Interviewer: What surface does this nanobody cover on its target, a bacterial HicA family toxin of a type II toxin-antitoxin system?

The target is: MITRRELESWLLREGAIRVKRADGHKHFSLRGHHVVVLGHGPQMLSATSLSLVMKQLEQAGYSREQLRREWAGRGS

The starting nanobody is: QVQLQESGGGLEQPGGSLRLSCATSGVISSFNVIGWYRQAPGKQRELVATFRSDGSTNYADFVEGRFTISRDNAKNTVYLQMNGLRPEDTAVYYCHAFRRRSDPDTGDEYWGQGTQVTVSS

Backbone model:
Amino acid sequence: MITRRELESWLLREGAIRVKRADGHKHFSLRGHHVVVLGHGPQMLSATSLSLVMKQLEQAGYSREQLRREWAGRGS
Amino acid sequence: QVQLQESGGGLEQPGGSLRLSCATSGVISSFNVIGWYRQAPGKQRELVATFRSDGSTNYADFVEGRFTISRDNAKNTVYLQMNGLRPEDTAVYYCHAFRRRSDPDTGDEYWGQGTQVTVSS
């Protein structure tokens, strides 16, 4: 599994920029696609939050298997 | 102000090869991400292959093993070597680059105009 901090770091490395909102969630723009990471704090992402991020990244041109590989091998 | 220009597209037979080039007017190492996307008619644009600034690469599942991204920093050019072409690879291929500014909440996106790759059946 990936922590919220690790996912946000990965998004920045992929070229996302942070978008500020006053709704308690973390928002990013990646190549013009909006990515919302529900909630905040240092913990592991819930299954619901992770599913939403994967759905949004699929719209940005990623596949689920690619993302699982990337996040399972985080240090690479 | 960075400009990206793709070249190297064309018509190929199944199993053939093409090499795409993306010439940039910027310094390649200054981009946080640079790489290739494609879009077939009536389909969404999809990631093909990218470089990150740390030199690591990212490939879509459908291209791993057949396509290789590379770069030549001296020429400010990124390449996509495409081997084992299939009719399903038919699409317009776009070069894309992203460069973050000092403020991590800001950055610049650049897209080329695209180069057509057509693989006959």

Designer: It covers helices bearing the target's acidic E14 and E70, and loops that offer exposed backbone and the basic R18 and R31. Every structure and binding effect here is computed, not measured. Numbering runs sequentially along each chain, without an antibody scheme.

Interviewer: The binder's F98, in CDR3, rests against target G15 and I17. Where does F98Y stand relative to the starting design, our incumbent?

Designer: Far behind in predicted binding, with no reliable pose. The added hydroxyl may not fit against that loop.

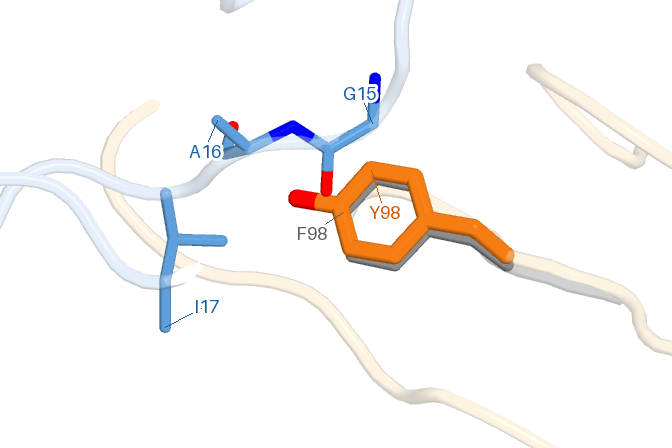
F98Y overlaid on the earlier pose, with the old side chain gray, the new one orange, and target G15, A16 and I17 blue. Only one of the repeated predictions is pictured each time, with dashes for its possible hydrogen bonds; only those that persist from model to model count as bonds in the text.

Interviewer: V33 in CDR1 touches target E14, and R100 in CDR3 hydrogen-bonds to the backbone of target L12 and A16. Is V33N+R100S stronger or weaker?

Designer: Much weaker, as modelled. No convincing complex forms, and neither substitution can be singled out.

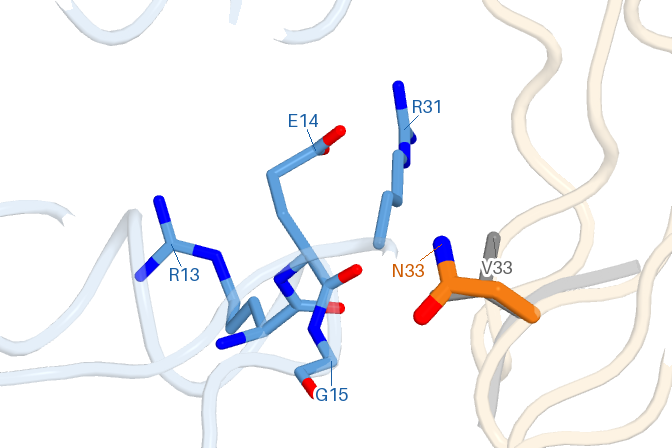
V33N beside target R13, E14, G15 and R31.

Interviewer: Does R100A alone, removing that backbone-bonding side chain, improve binding?

Designer: No, predicted binding is far worse, without a settled pose. Arginine probably anchors CDR3 by donating hydrogen bonds to target carbonyls, which a methyl group cannot do.

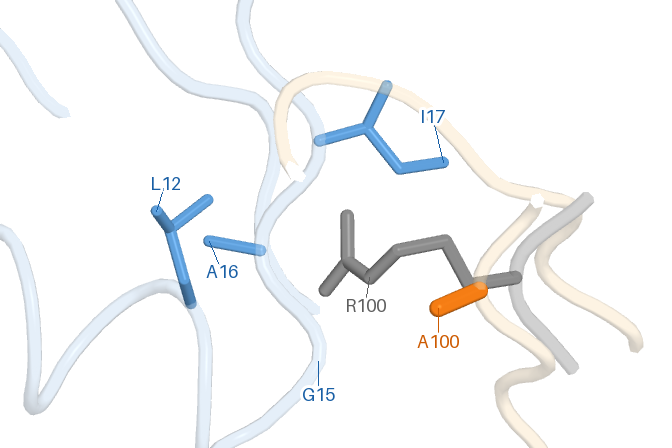
R100A near target L12 and A16.

Interviewer: Evaluate V33S+E109Y. The valine meets target E14, while E109 in CDR3 lies against target R31 and hydrogen-bonds to its backbone.

Designer: Computed affinity decreases sharply, and the placement is uncertain. Lost valine packing or a bulky ring replacing the acid could be responsible.

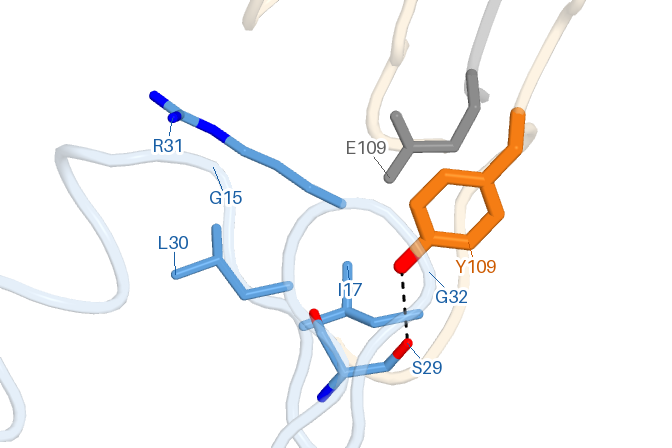
E109Y near target S29, L30, R31 and G32.

Interviewer: D105 in CDR3 forms salt bridges with target R18 and K20. Should I expect D105Y to leave binding intact, or change it?

Designer: Expect it about intact, so the incumbent stays. Tyrosine packs against both residues, binder P104 gains a backbone hydrogen bond with target R18, and binder R100 packs against target L12. These may offset losing the salt bridges and binder N58's hydrogen bond to target E14.

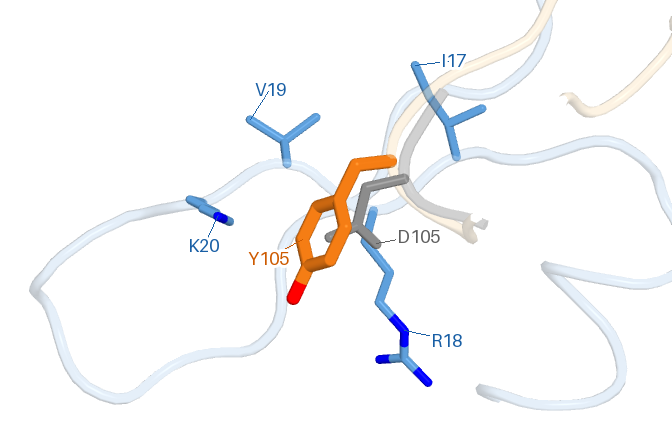
D105Y beside target R18 and K20.

Interviewer: Where does D105P, replacing the same salt-bridging aspartate, stand?

Designer: Far behind the incumbent in the predictions, with no dependable pose. Since tyrosine is tolerated, proline's backbone constraint is a likelier cause than lost charge alone.

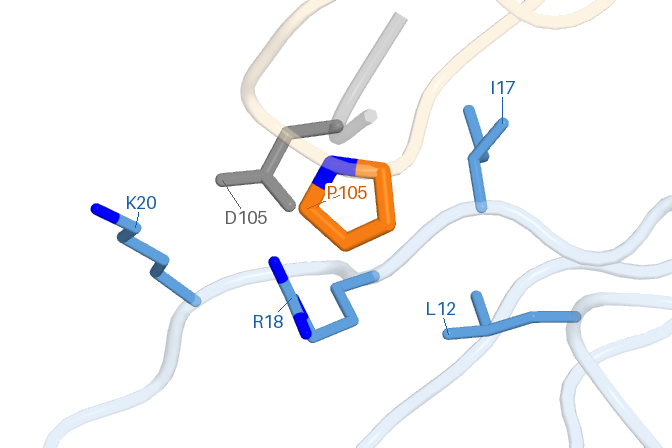
D105P overlaid on the earlier pose, near target R18 and K20.

Interviewer: R100M puts methionine in place of the arginine that bonds to target L12 and A16. Stronger or weaker?

Designer: Far weaker by prediction, and it finds no clear seat. Methionine is long and flexible but uncharged, with no side-chain donors, which suggests that reach alone is not enough.

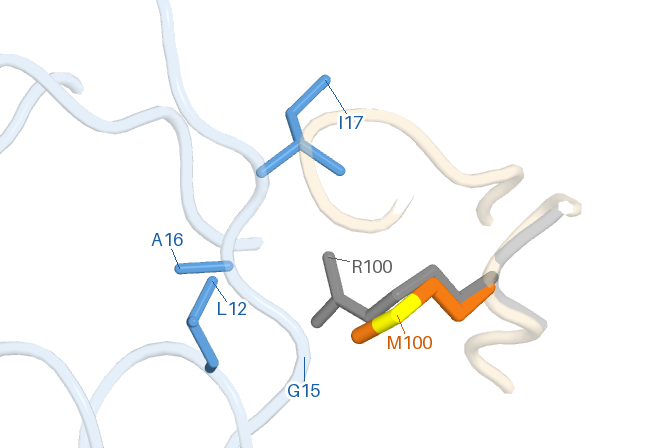
R100M overlaid on the earlier pose, near target L12 and A16.

Interviewer: Does V33Y, enlarging the side chain that meets target E14, make it bind better?

Designer: No, it is predicted to bind much worse, and the docking is unreliable. The space that holds valine may be too tight for a ring.

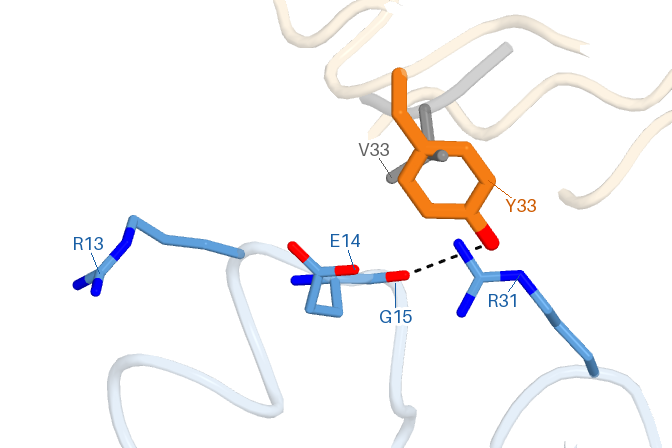
V33Y beside target R13, E14, G15 and R31.

Interviewer: Evaluate E109D, which shortens the acid that touches target R31 and bonds to its backbone.

Designer: Predicted affinity increases, and this variant becomes the incumbent. Aspartate still lies against R31, but the backbone hydrogen bond goes, as does binder N58's bond to target E14. The contacts don't explain the gain. Perhaps a shorter acid holds its charge near the arginine with less flexibility to give up.

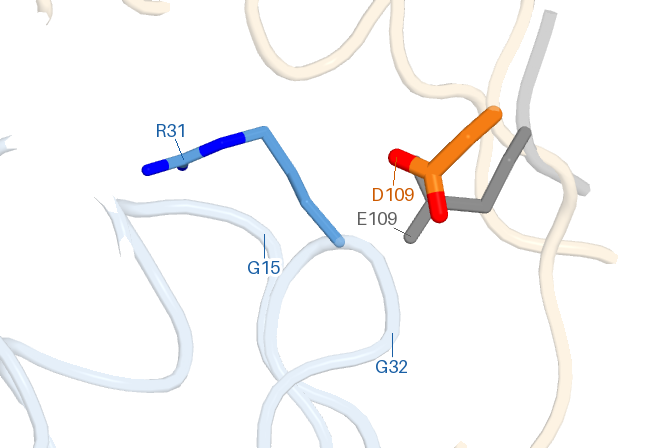
E109D near target G15, R31 and G32.

Interviewer: With E109D carried forward, R100F swaps the arginine on the target's L12 and A16 backbone for an aromatic ring. Should I expect binding to change?

Designer: Expect a large change for the worse, with no trustworthy pose. Hydrophobic bulk apparently cannot stand in for hydrogen bonds to those carbonyls.

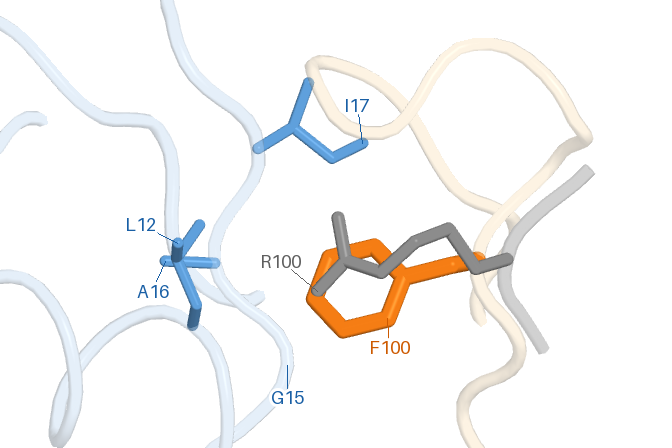
R100F overlaid on the earlier pose, near target L12, G15, A16 and I17.

Interviewer: N58 in CDR2 now hydrogen-bonds to target Q66 and leans on target E70, while binder D109 touches target R31. Where does N58I+D109E stand?

Designer: Far behind, as computed, and the complex is poorly defined. It undoes the favorable shortening at 109 and removes a polar amide at 58. Both may contribute, but their shares are unknown.

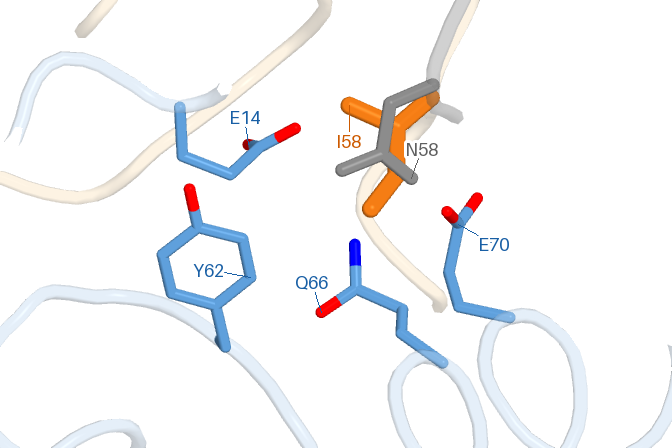
N58I near target E14, Y62, Q66 and E70.

Interviewer: R52 in CDR2 forms salt bridges with target E14 and E70. Is R52Q a stronger or weaker binder?

Designer: Much weaker in the model, with no firm placement. A neutral amide probably cannot compensate for two neighboring carboxylates.

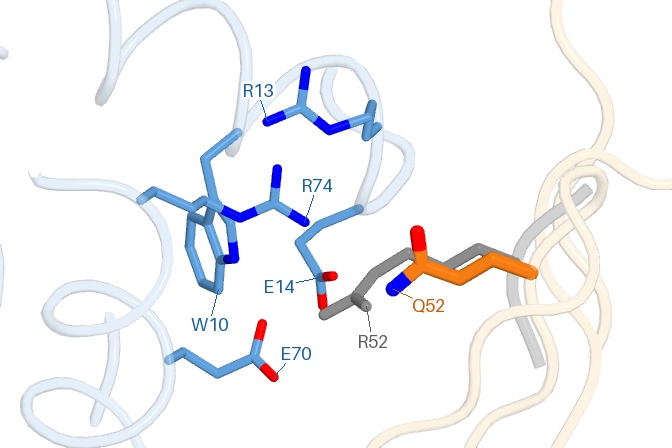
R52Q overlaid on the earlier pose, near target W10, E14 and E70.

Interviewer: R52K keeps a positive charge at the position bridging those two acids. Does it bind better?

Designer: No, predicted binding is far worse. Lysine still makes both salt bridges, so the contacts alone don't account for it. Arginine's flat guanidinium group, with donors spread over several nitrogens, may engage two acids better than a single amine can.

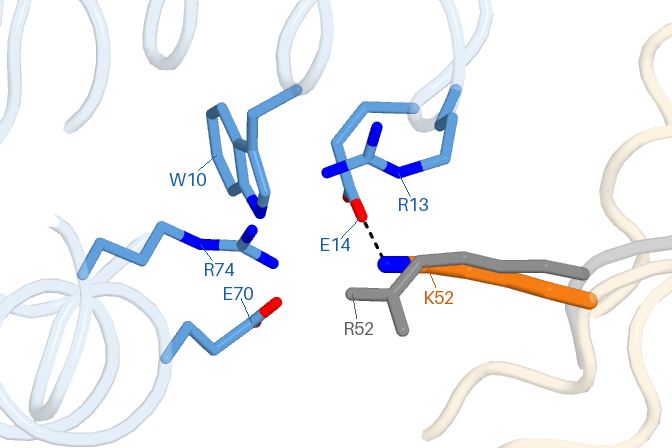
R52K among target W10, R13, E14, E70 and R74.

Interviewer: Evaluate T57N+N58L. In CDR2, T57 only grazes target E70, while N58 rests on it and bonds to target Q66.

Designer: Modelled affinity decreases. N57 makes no lasting contact, and leucine settles against target Y62 and E70 without the bond to Q66. The new packing may not repay that loss, though the two substitutions aren't separated.

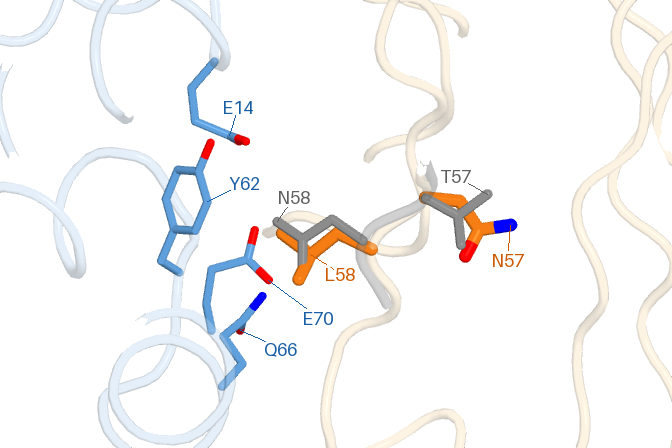
T57N+N58L near target E14, Y62, Q66 and E70.

Interviewer: Should I expect N58E, turning that amide beside target Q66 and E70 into a longer acid, to leave binding intact or change it?

Designer: Expect it to change, much for the worse, and the pose is doubtful. A negative charge there is probably repelled by target E14 and E70.

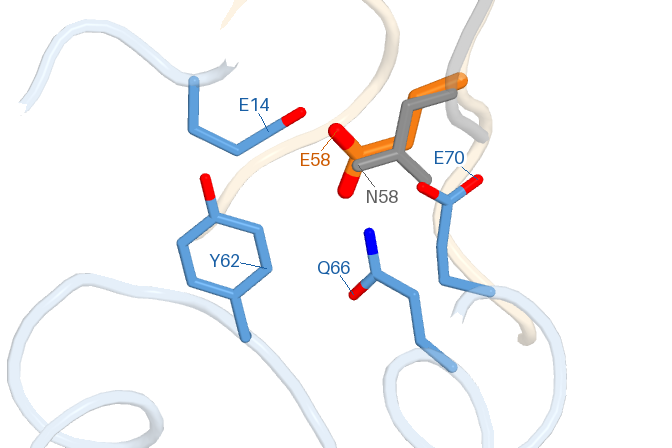
N58E overlaid on the earlier pose, near target E14, Q66 and E70.

Interviewer: In the incumbent, R100 bonds to the backbone of target L12 and A16, and D105 pairs with target R18. Where does R100Q+D105F stand?

Designer: Far behind in predicted binding, without a credible complex. Losing the arginine is the likelier cause, since position 105 accepts tyrosine, but neither substitution appears alone.

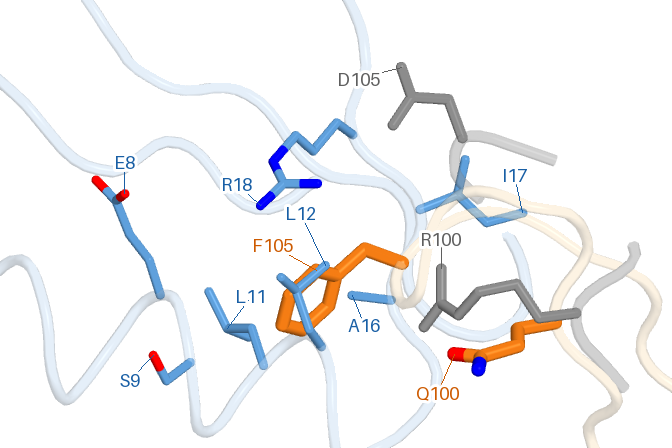
R100Q+D105F overlaid on the earlier pose, near target L12, A16, I17 and R18.

Interviewer: N32 in CDR1 brushes target R13, and Y59 in CDR2 hydrogen-bonds through its backbone to target R69. Is N32Q+Y59I stronger or weaker?

Designer: Stronger by prediction, so both join E109D in the incumbent. Q32 still only brushes R13, and I59 loses the bond to R69 and just skims target Q66. Elsewhere, binder N58 regains its hydrogen bond to target E14, and binder E64 forms a salt bridge with target R69. The benefit may thus be indirect, through a small shift in seating, and neither substitution can take the credit alone.

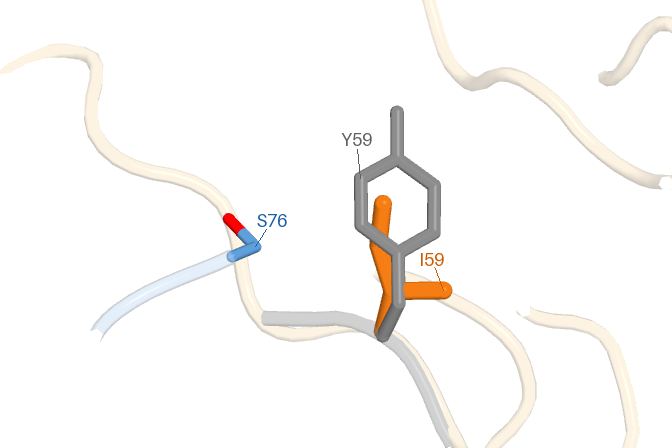
Y59I, shown with target S76.

Interviewer: Binder V33 sits against target E14, and binder D105 has its salt bridge to target R18. Does V33Y+D105E improve binding?

Designer: No, computed binding is far worse, with an unresolved pose. V33Y alone does similar harm in the starting design, so it could explain this, leaving the longer acid's effect unknown.

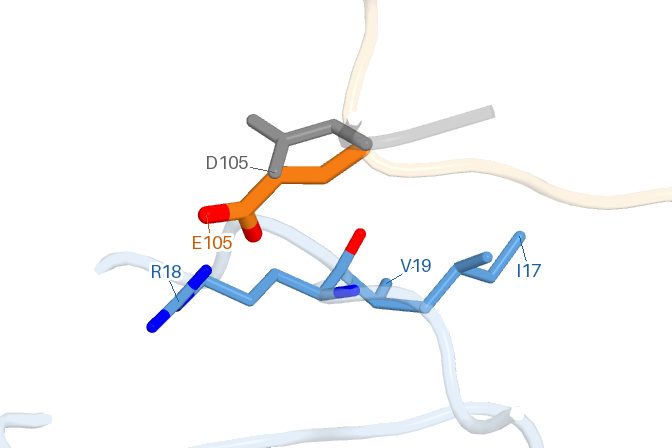
D105E overlaid on the earlier pose, near target I17, R18 and V19.

Interviewer: Which design is best overall?

Designer: The one carrying N32Q+Y59I+E109D. Its predicted binding is far better than the starting design's, although the modelled interface is only moderately certain.

Its sequence is: QVQLQESGGGLEQPGGSLRLSCATSGVISSFQVIGWYRQAPGKQRELVATFRSDGSTNIADFVEGRFTISRDNAKNTVYLQMNGLRPEDTAVYYCHAFRRRSDPDTGDDYWGQGTQVTVSS

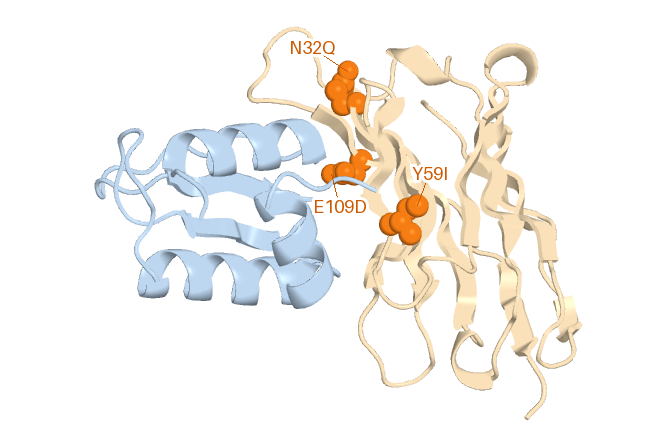
The whole final complex, with the target pale blue, the binder pale orange, and the side chains of N32Q+Y59I+E109D as orange spheres.

Interviewer: What does this target want from a binder?

Designer: The predictions favor two binder arginines: R52 between the target's E14 and E70, and R100 on the backbone of target L12 and A16. Every replacement tried for either fares badly, even lysine at 52. They also favor compact V33 against target E14, the plain ring of F98 over target G15 and I17, and a neutral amide at binder position 58, bonding to target E14 and Q66.

Around target R31, they prefer aspartate to glutamate at binder position 109, alongside the binder's Y37, H96 and W111. Those three are never varied, nor are the framework's L47, D61 and E64, which meet the target from G61 to R69. Binder position 105 is more forgiving, taking aspartate or tyrosine beside target R18.

On the binder, the predictions argue against tyrosine at 33 or 98, proline at 105 and glutamate at 58. Hydrophobic residues at 58 also look unpromising, though that evidence comes only from paired substitutions.